# Mutating an antibody Fv against a Ruminococcus DUF3846 protein

The target was a DUF3846 domain-containing protein from Ruminococcus.

Target sequence: MKVLIETPEDSLSLENEVIKAVSEGAEHCFPLERLEEAVVITTDMGPFYDDMGLALRMDDGTAVFILSGHRDYDPFLFQQLSKSIEIDYEAIIQASACTDNKIFRIYKRD

Starting Fv, numbered sequentially along each chain: VH: EVQLVESGGGLVQPGGSLRLSCAASGFEIWPSTSHWVRQAPGKGLEWVASISLLFGVISYADSVKGRFTISADTSKNTAYLQMNSLRAEDTAVYYCARSIPRLSGNFLDYWGQGTLVTVSS VL: DIQMTQSPSSLSASVGDRVTITCRASQSIGNGLAWYQQKPGKAPKLLIYSASKLQSGVPSRFSGSRSGTDFTLTISSLQPEDFATYYCQQGGNYRNLWITFGQGTKVEIK

Co-folded model of the target and the binder:
């Protein structure tokens, strides 16, 4: 299953240890313990927000994806997720400076 | 070092089945995109199927739709191609390849060595 | 469906020649085109991605360009090791993975 956060009507937040995603008018809820892996994807088109994204893999194979230009990207990643789990800040710094197409893993459940 | 190793090819009769495997090392198949591309003897490249685990998308060429199934097992870091109802025109070297996920464009930066599938009586 | 028309189907050239191979997309694909080199008995090798970007490890005599839906691979000074078949490929997008290869161009050294 895929959950894409693309339009202004879509949303992504972490509330009370639950990832809440609204995509195409449907609400999806994932308890944070179901998060298996998170990556940041960069592009070689420069540091434009619409060409970078955050991808989440849930334990049932569900994919949640949000573009860096979406209004919820920064609050979700830097104010919500990063405060609830240990993410790889060195990887995030490298991704922010990257001008190439690369994948940066920022979290993987043991 | 990034490597893709195909296996499971061989000789099979028309109507038969084979399962190809593509074992990946040096990178993880999630969030990468996995592809199968085939080449009949003396012919060009023909895309067969792709799976994007990151975007939750699977696509097939019309020539194999309904007969072939692409899948992946992240715990084994391996992609698969299940081939059913095989025909003589499916005879080819089957390559697996990967791409880094992009918003636009899939470019196959690493390829395996290929595995030969021969469909003949 | 996006069709890729590649020309010529074959050519013969001498070492040192400038070689040009073209590929036309049946509709707009932006910069979503790659070029591959394949030598007999070997897997294809990515040369050019995103229409004009040189893959790591590929000699600088290879270049790619785009004009609308027309794409060109150029070898500025043909070398003996450039005897191969070349393919263009359109790469789809993240919402669908429909990939199409051109028919190939066999380059023979005189």
């Amino acid at each position: 299953m895929k959950v894409l956060i693309e339009t202004p009507e879509d949303s992504l937040s972490l509330e009370n240890e639950v990832i809440k995603a609204v995509s195409e008018g449907a609400e999806h809820c994932f308890p944070l313990e179901r998060l298996e892996e998170a990556v940041v994807i960069t592009t070689d088109m420069g540091p434009f927000y619409d060409d970078m994204g955050l991808a989440l893999r849930m334990d049932d194979g569900t994919a949640v994806f949000i573009l860096s230009g979406h209004r919820d990207y920064d609050p979700f990643l830097f104010q919500q997720l990063s405060k609830s789990i240990e993410i790889d800040y060195e990887a995030i710094i490298q991704a922010s400076a990257c001008t190439d197409n690369k994948i940066f893993r920022i979290y993987k459940r043991d | 070092e990034v490597q893709l190793v195909e296996s499971g090819g061989g000789l099979v009769q028309p109507g038969g089945s084979l399962r190809l495997s593509c074992a990946a090392s040096g990178f993880e198949i999630w969030p990468s995109t996995s592809h199968w591309v085939r080449q009949a003897p003396g012919k060009g490249l023909e895309w067969v199927a792709s799976i994007s685990l990151l975007f939750g998308v699977i696509s097939y060429a019309d020539s194999v739709k309904g007969r072939f199934t692409i899948s992946a097992d992240t715990s084994k870091n391996t992609a698969y191609l299940q081939m059913n109802s095989l025909r003589a025109e499916d005879t080819a070297v089957y390559y697996c390849a990967r791409s880094i996920p992009r918003l636009s464009g899939n470019f196959l930066d690493y390829w395996g060595q290929g595995t030969l599938v021969t469909v003949s009586s | 469906d996006i069709q890729m028309t590649q020309s010529p189907s074959s050519l013969s050239a001498s070492v040192g020649d400038r070689v040009t191979i073209t590929c036309r997309a049946s509709q707009s694909i932006g910069n979503g085109l790659a070029w591959y080199q394949q030598k007999p008995g070997k897997a294809p090798k990515l040369l050019i991605y995103s229409a004009s970007k040189l893959q790591s490890g590929v000699p600088s005599r290879f270049s790619g360009s785009r004009s609308g839906t027309d794409f060109t691979l150029t070898i500025s000074s043909l070398q003996p090791e450039d005897f191969a078949t070349y393919y263009c490929q359109q790469g789809g997008n993240y919402r669908n993975l429909w990939i199409t290869f051109g028919q190939g161009t066999k380059v023979e050294i005189k």

All structures and outcomes here are computed predictions, and none has been tested by experiment.

## Step 1: VH Pro31Ala

The predicted interface for VH Pro31Ala was better than that of the starting design, our first reference. In CDR-H1, proline had rested against target Val39 and Ile103; alanine kept only Ile103, and the pose shifted. VH Trp30 gained a hydrogen bond to target Glu37, VH Phe55 reached target Leu4, and VH Ile100 met target Asn101. In exchange, VH Glu28 lost its salt bridge to target Lys108, and VH Leu54 and Pro101 lost some packing. Removing the ring may have let the loop settle more comfortably. This variant became the reference.

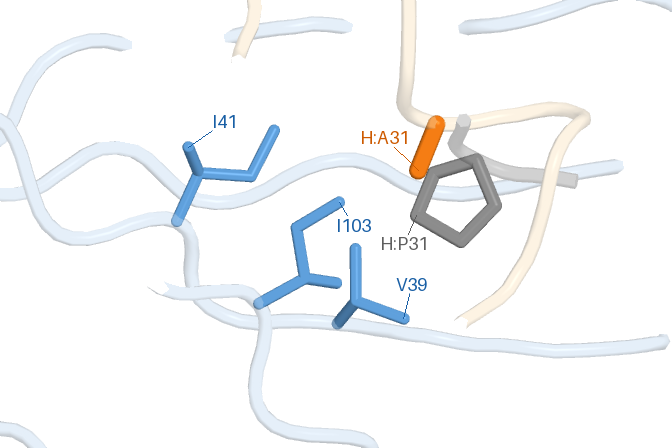
VH Pro31Ala, with the old side chain gray, the new one orange, and target Val39, Ile41 and Ile103 blue. In every panel, a dashed line is a polar contact in that particular model; only those that persist from model to model count as bonds in the text.

## Step 2: VH Phe55Tyr/Ile100Pro

When VH Phe55Tyr/Ile100Pro was introduced, the modelled complex was far weaker. The CDR-H2 phenylalanine had lain against target Leu4 and Phe65, and the CDR-H3 isoleucine against target Asn101 and Ile103, but the variant could not be placed reliably. A hydroxyl might be costly in that hydrophobic patch, and proline might distort CDR-H3. Either could have been responsible, and neither was kept.

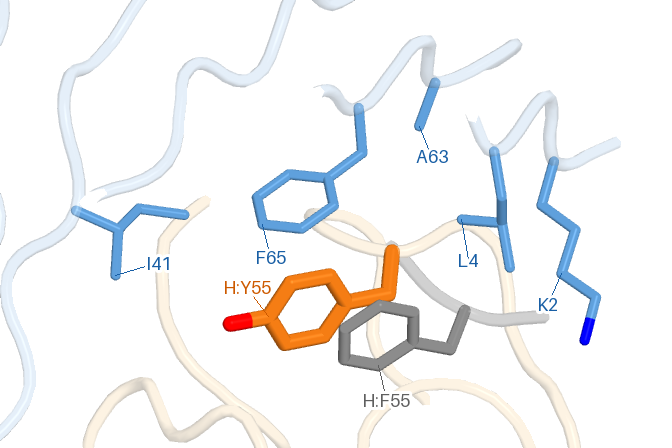
VH Phe55Tyr beside target Lys2, Leu4, Ile41, Ala63 and Phe65.

## Step 3: VH Arg98Leu

With VH Arg98Leu, predicted binding went down sharply. This arginine, at the base of CDR-H3, only grazed target Asn101 and Ile103, yet leucine left no dependable pose. Such marginal contacts do not explain the loss; perhaps the arginine supported the shape of the loop. The reference stood.

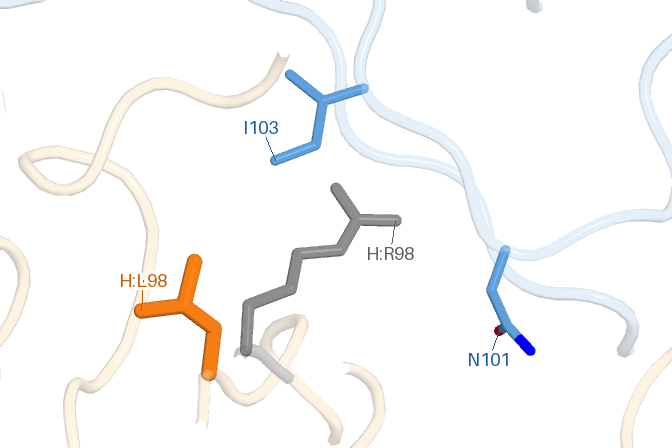
VH Arg98Leu near target Asn101 and Ile103.

## Step 4: VH Trp30Arg

Binding after VH Trp30Arg was predicted to be greatly reduced. The CDR-H1 tryptophan had spread over the target's strands, touching Glu37, Val39, Ala55, Leu56 and Arg57 and hydrogen bonding to Glu37. Arginine gave no convincing placement and was dropped. It could in principle pair with the glutamate, but it lacks the broad indole face and would bring positive charge near target Arg57.

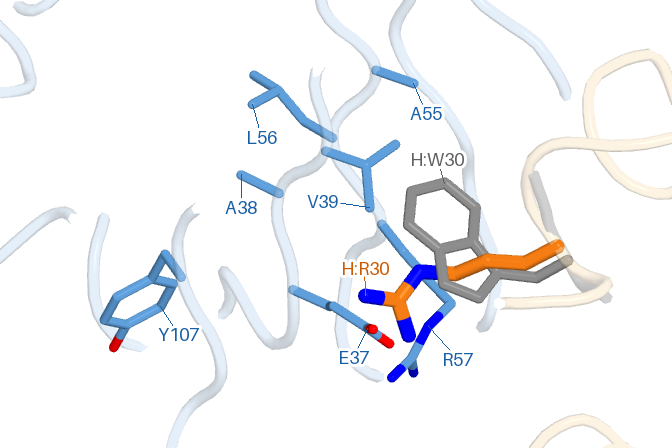
VH Trp30Arg laid onto the reference pose, with target Glu37, Val39, Ala55, Leu56 and Arg57.

## Step 5: VH Phe55Leu/Arg98Lys

VH Phe55Leu/Arg98Lys left the computed hold on the target looser than the reference's. Leucine still touched target Leu4 but no longer Phe65, while lysine made no consistent target contact. VH Ala31 and Ile100 both lost target Ile103, although VH Leu103 picked up target Leu67 and VL Lys53 hydrogen bonded to the backbone of target Asp44. Conserving hydrophobicity and charge was apparently not enough, though the two effects could not be separated. The pair was set aside.

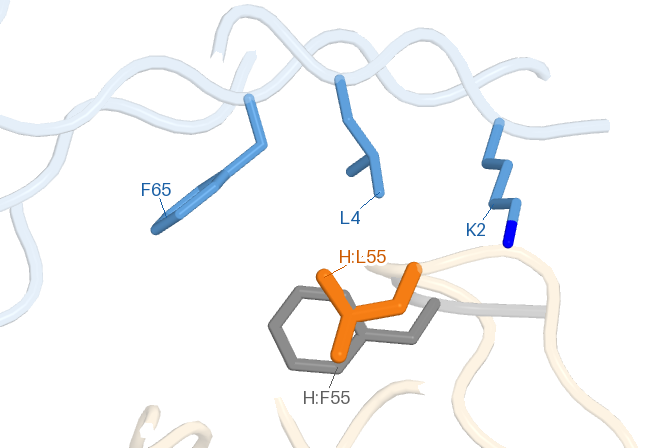
VH Phe55Leu with target Lys2, Leu4 and Phe65.

## Step 6: VH Trp30Lys

Where VH Trp30Lys was made, expected affinity fell steeply. No trustworthy pose remained to replace the tryptophan's contacts around target Val39 and Ala55. As with arginine, a possible salt bridge to target Glu37 seemed a poor substitute for a flat, rigid ring system. Tryptophan stayed.

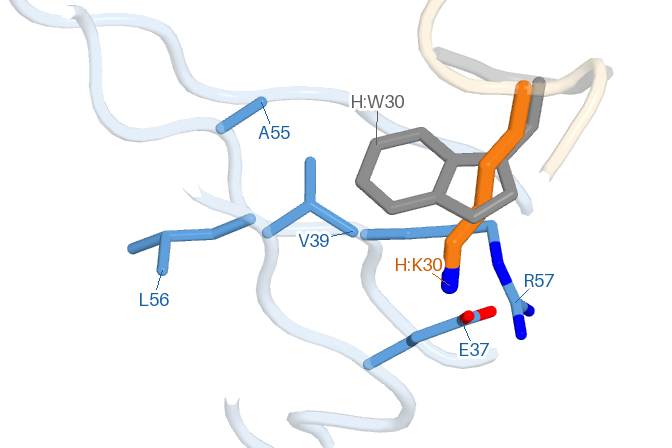
VH Trp30Lys superimposed on the reference pose, among target Glu37, Val39, Ala55, Leu56 and Arg57.

## Step 7: VH Trp30His

The predicted interface for VH Trp30His was far worse than the reference's. Histidine is aromatic and can donate a hydrogen bond, as tryptophan did to target Glu37, but this variant also failed to dock convincingly and was discarded. That suggested the size and hydrophobic surface of the indole mattered too.

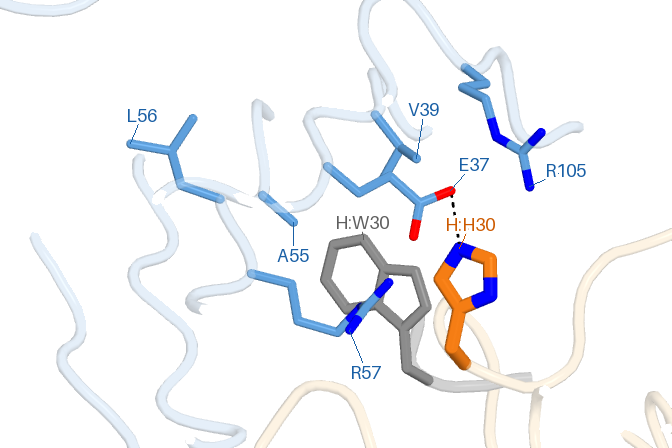
VH Trp30His with target Glu37, Val39, Ala55, Leu56, Arg57 and Arg105.

## Step 8: VH Arg98Asp/Ile100Trp

When VH Arg98Asp/Ile100Trp was introduced, the modelled complex was weaker. Aspartate made no lasting target contact, whereas tryptophan kept the isoleucine's partners, target Asn101 and Ile103, and added Lys102. VL Arg95 also gained a salt bridge to target Glu24. However, VH Trp30, Ala31 and Leu54 came away from target Leu56, Ile103 and Ala55, respectively. Either extra bulk or an altered CDR-H3 base may have disturbed the neighbouring loops. The reference was retained.

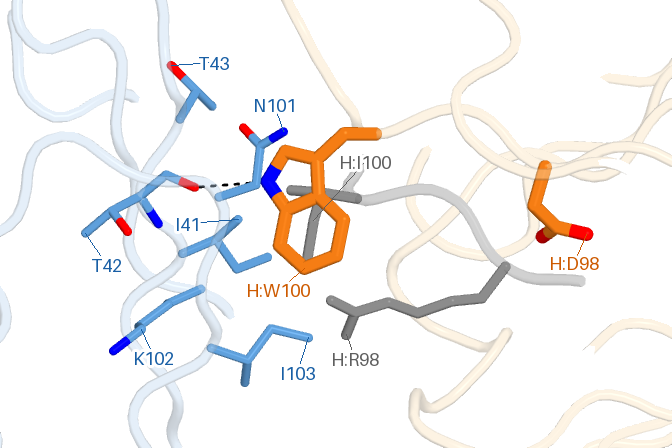
VH Arg98Asp/Ile100Trp near target Ile41, Thr42, Thr43, Asn101, Lys102 and Ile103.

## Step 9: VH Ser32Ala/Ser104Thr

With VH Ser32Ala/Ser104Thr, predicted binding went up by a large margin. Position 32 in CDR-H1 only brushed target Ile103 before and after, and position 104 in CDR-H3 had no persistent target contact with either side chain. The contacts therefore offer no explanation. One or both mutations may have steadied the loops from within, and both were carried into the new reference.

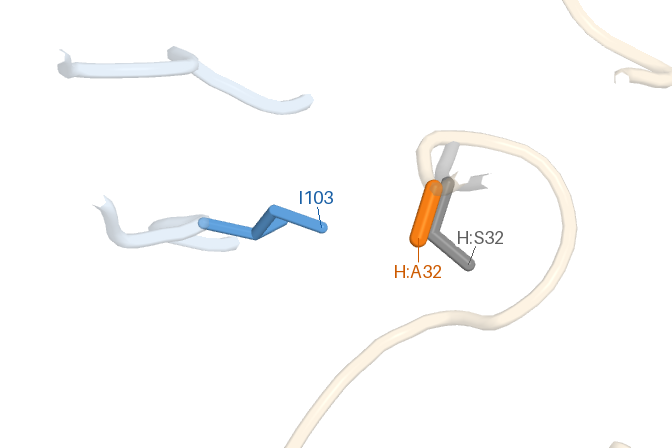
VH Ser32Ala beside target Ile103.

## Step 10: VH Glu28Thr/Ala31Pro

Binding after VH Glu28Thr/Ala31Pro was computed to be much reduced. The CDR-H1 glutamate had touched target Val39 and formed a salt bridge with target Arg105, although it sat near the like charge of target Glu37. Threonine made only glancing contacts. The restored proline touched target Val39 and Ile41 as well as Ile103, but VH Trp30 lost its hydrogen bond to target Glu37, and framework VH Thr74 left target Arg57. That hydrogen bond had appeared when proline was removed, making proline a plausible but unproven cause. Neither mutation was kept.

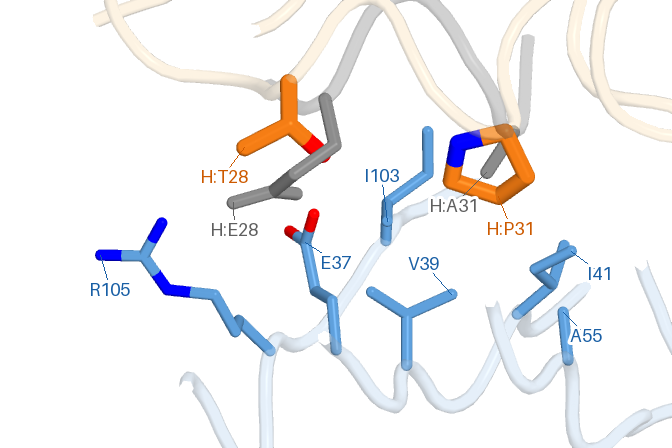
VH Glu28Thr/Ala31Pro with target Glu37, Val39, Ile41, Ala55, Ile103 and Arg105.

## Step 11: VH Leu54Glu/Ile100Leu

VH Leu54Glu/Ile100Leu left the predicted hold far looser. In the reference, the CDR-H2 leucine covered target Ala55 and Phe65, and the isoleucine met target Asn101 and Ile103; the variant had no reliable binding mode. Burying a carboxylate against nonpolar residues seemed the likelier problem, though the change at VH position 100 could have contributed. The reference was unchanged.

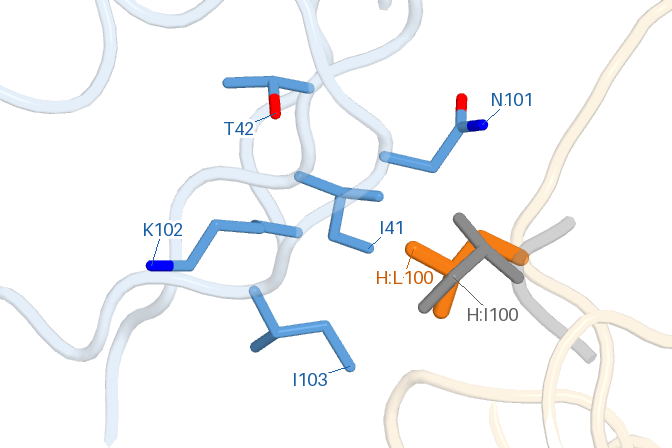
VH Ile100Leu near target Ile41, Thr42, Asn101, Lys102 and Ile103.

## Step 12: VH Ala31Pro/Ile100Leu

Where VH Ala31Pro/Ile100Leu was made, expected affinity dropped heavily. Both positions kept their partners, with proline adding target Val39 and leucine adding target Lys102. VH Leu103 and VL Tyr94 also gained packing, while VH Thr74 lost target Arg57. These contacts hardly account for the result. Each mutation had appeared in an earlier unfavorable pair, so neither could be singled out, and both were dropped.

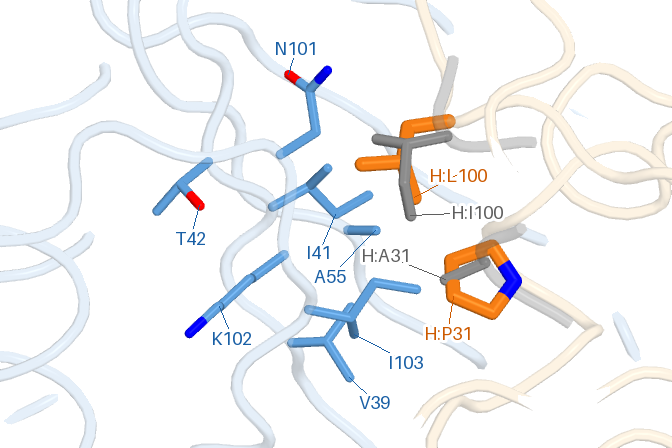
VH Ala31Pro/Ile100Leu with target Val39, Ile41, Asn101, Lys102 and Ile103.

## Step 13: VH Trp30Gln

The modelled interface for VH Trp30Gln was much poorer than the reference's, and the pose became uncertain. Glutamine can donate a hydrogen bond without adding charge, but presumably could not cover target Val39, Ala55, Leu56 and Arg57 as the indole had. Lost packing would fit arginine, lysine and histidine equally well. Tryptophan was again retained.

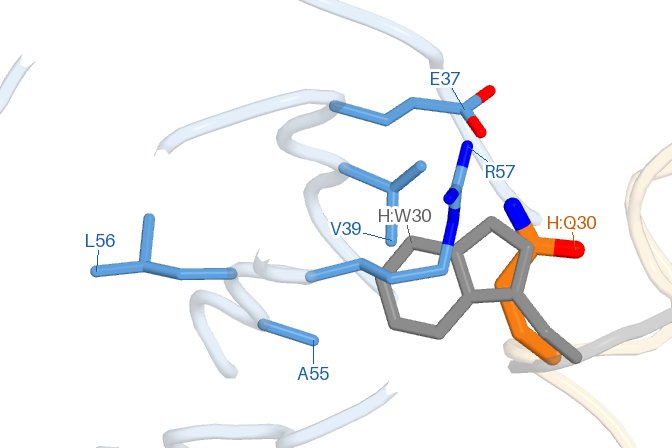
VH Trp30Gln overlaid on the reference pose, with target Glu37, Val39, Ala55, Leu56 and Arg57.

## Step 14: VH Glu28Pro

When VH Glu28Pro was introduced, the predicted complex was tighter. Proline gave up the salt bridge to target Arg105 and the contact with Val39, settling instead against target Ile103. VH Phe55 and Leu103 both gained target Met52, and VL Tyr49 hydrogen bonded to target Asp100. Relief of repulsion from target Glu37 may have helped, but threonine had also removed that charge, in a pair that fared badly, so proline's packing or rigidity may have mattered as well. This became the reference.

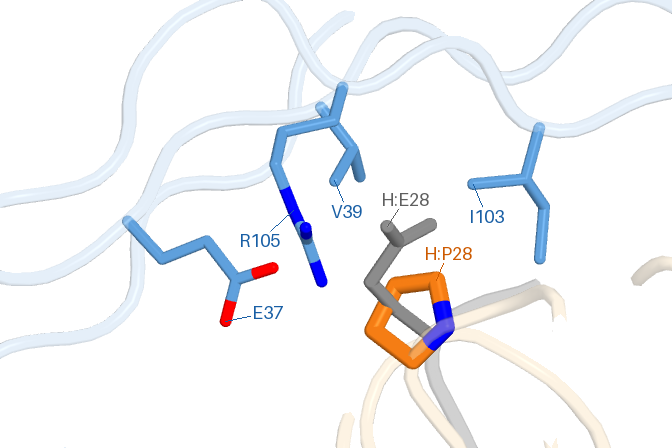
VH Glu28Pro beside target Glu37, Val39, Ile103 and Arg105.

## Step 15: VH Phe55Gln

With VH Phe55Gln, computed binding went down a long way. Phenylalanine had nestled among target Leu4, Met52 and Phe65, whereas glutamine offered only a backbone hydrogen bond to target Lys2. VH Leu103 also lost target Met52, and the VL hydrogen bonds around target Asp44 and Asp100 rearranged. A polar contact apparently could not replace the ring's hydrophobic packing, and the mutation was rejected.

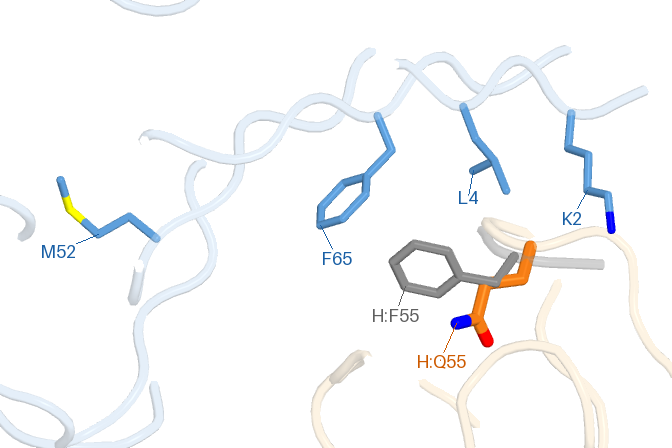
VH Phe55Gln with target Lys2, Leu4, Met52 and Phe65.

## The final design and what the target favors

The best design came from step 14. It carried VH Glu28Pro/Pro31Ala/Ser32Ala/Ser104Thr and was predicted to bind far better than the start, with a confidently modelled interface.

Final Fv: VH: EVQLVESGGGLVQPGGSLRLSCAASGFPIWAATSHWVRQAPGKGLEWVASISLLFGVISYADSVKGRFTISADTSKNTAYLQMNSLRAEDTAVYYCARSIPRLTGNFLDYWGQGTLVTVSS VL: DIQMTQSPSSLSASVGDRVTITCRASQSIGNGLAWYQQKPGKAPKLLIYSASKLQSGVPSRFSGSRSGTDFTLTISSLQPEDFATYYCQQGGNYRNLWITFGQGTKVEIK

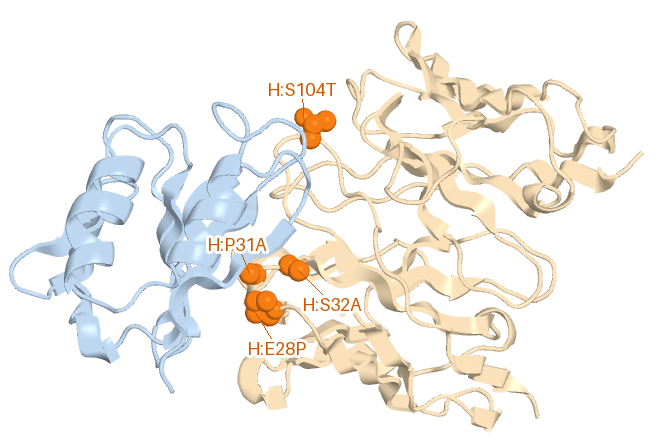
The whole final complex, with the target pale blue, the binder pale orange, and side chains that differ from the start as orange spheres.

The predictions favored hydrophobic coverage of the target's strands. Tryptophan at VH 30 spanned target Val39 and Ala55 through Arg57 while hydrogen bonding to Glu37, and phenylalanine at VH 55 met target Leu4, Met52 and Phe65. VH Leu54 and Ile100 extended this surface, although they were mutated only in pairs. Polar contacts tied down the target's loops, with VH Arg102 and VL Lys53 pairing with target Asp44, and VL Arg95 with target Glu6; these were never varied.

Around that core, the predictions preferred proline at VH 28, alanine at VH 31, arginine at VH 98, and VH Ala32 together with Thr104. They argued against smaller polar or charged replacements for the aromatic anchors, proline at VH 31 and, less certainly, an acid at VH 54. Extra contacts alone were a poor guide: the favored designs kept the anchors and made modest changes in the loops around them.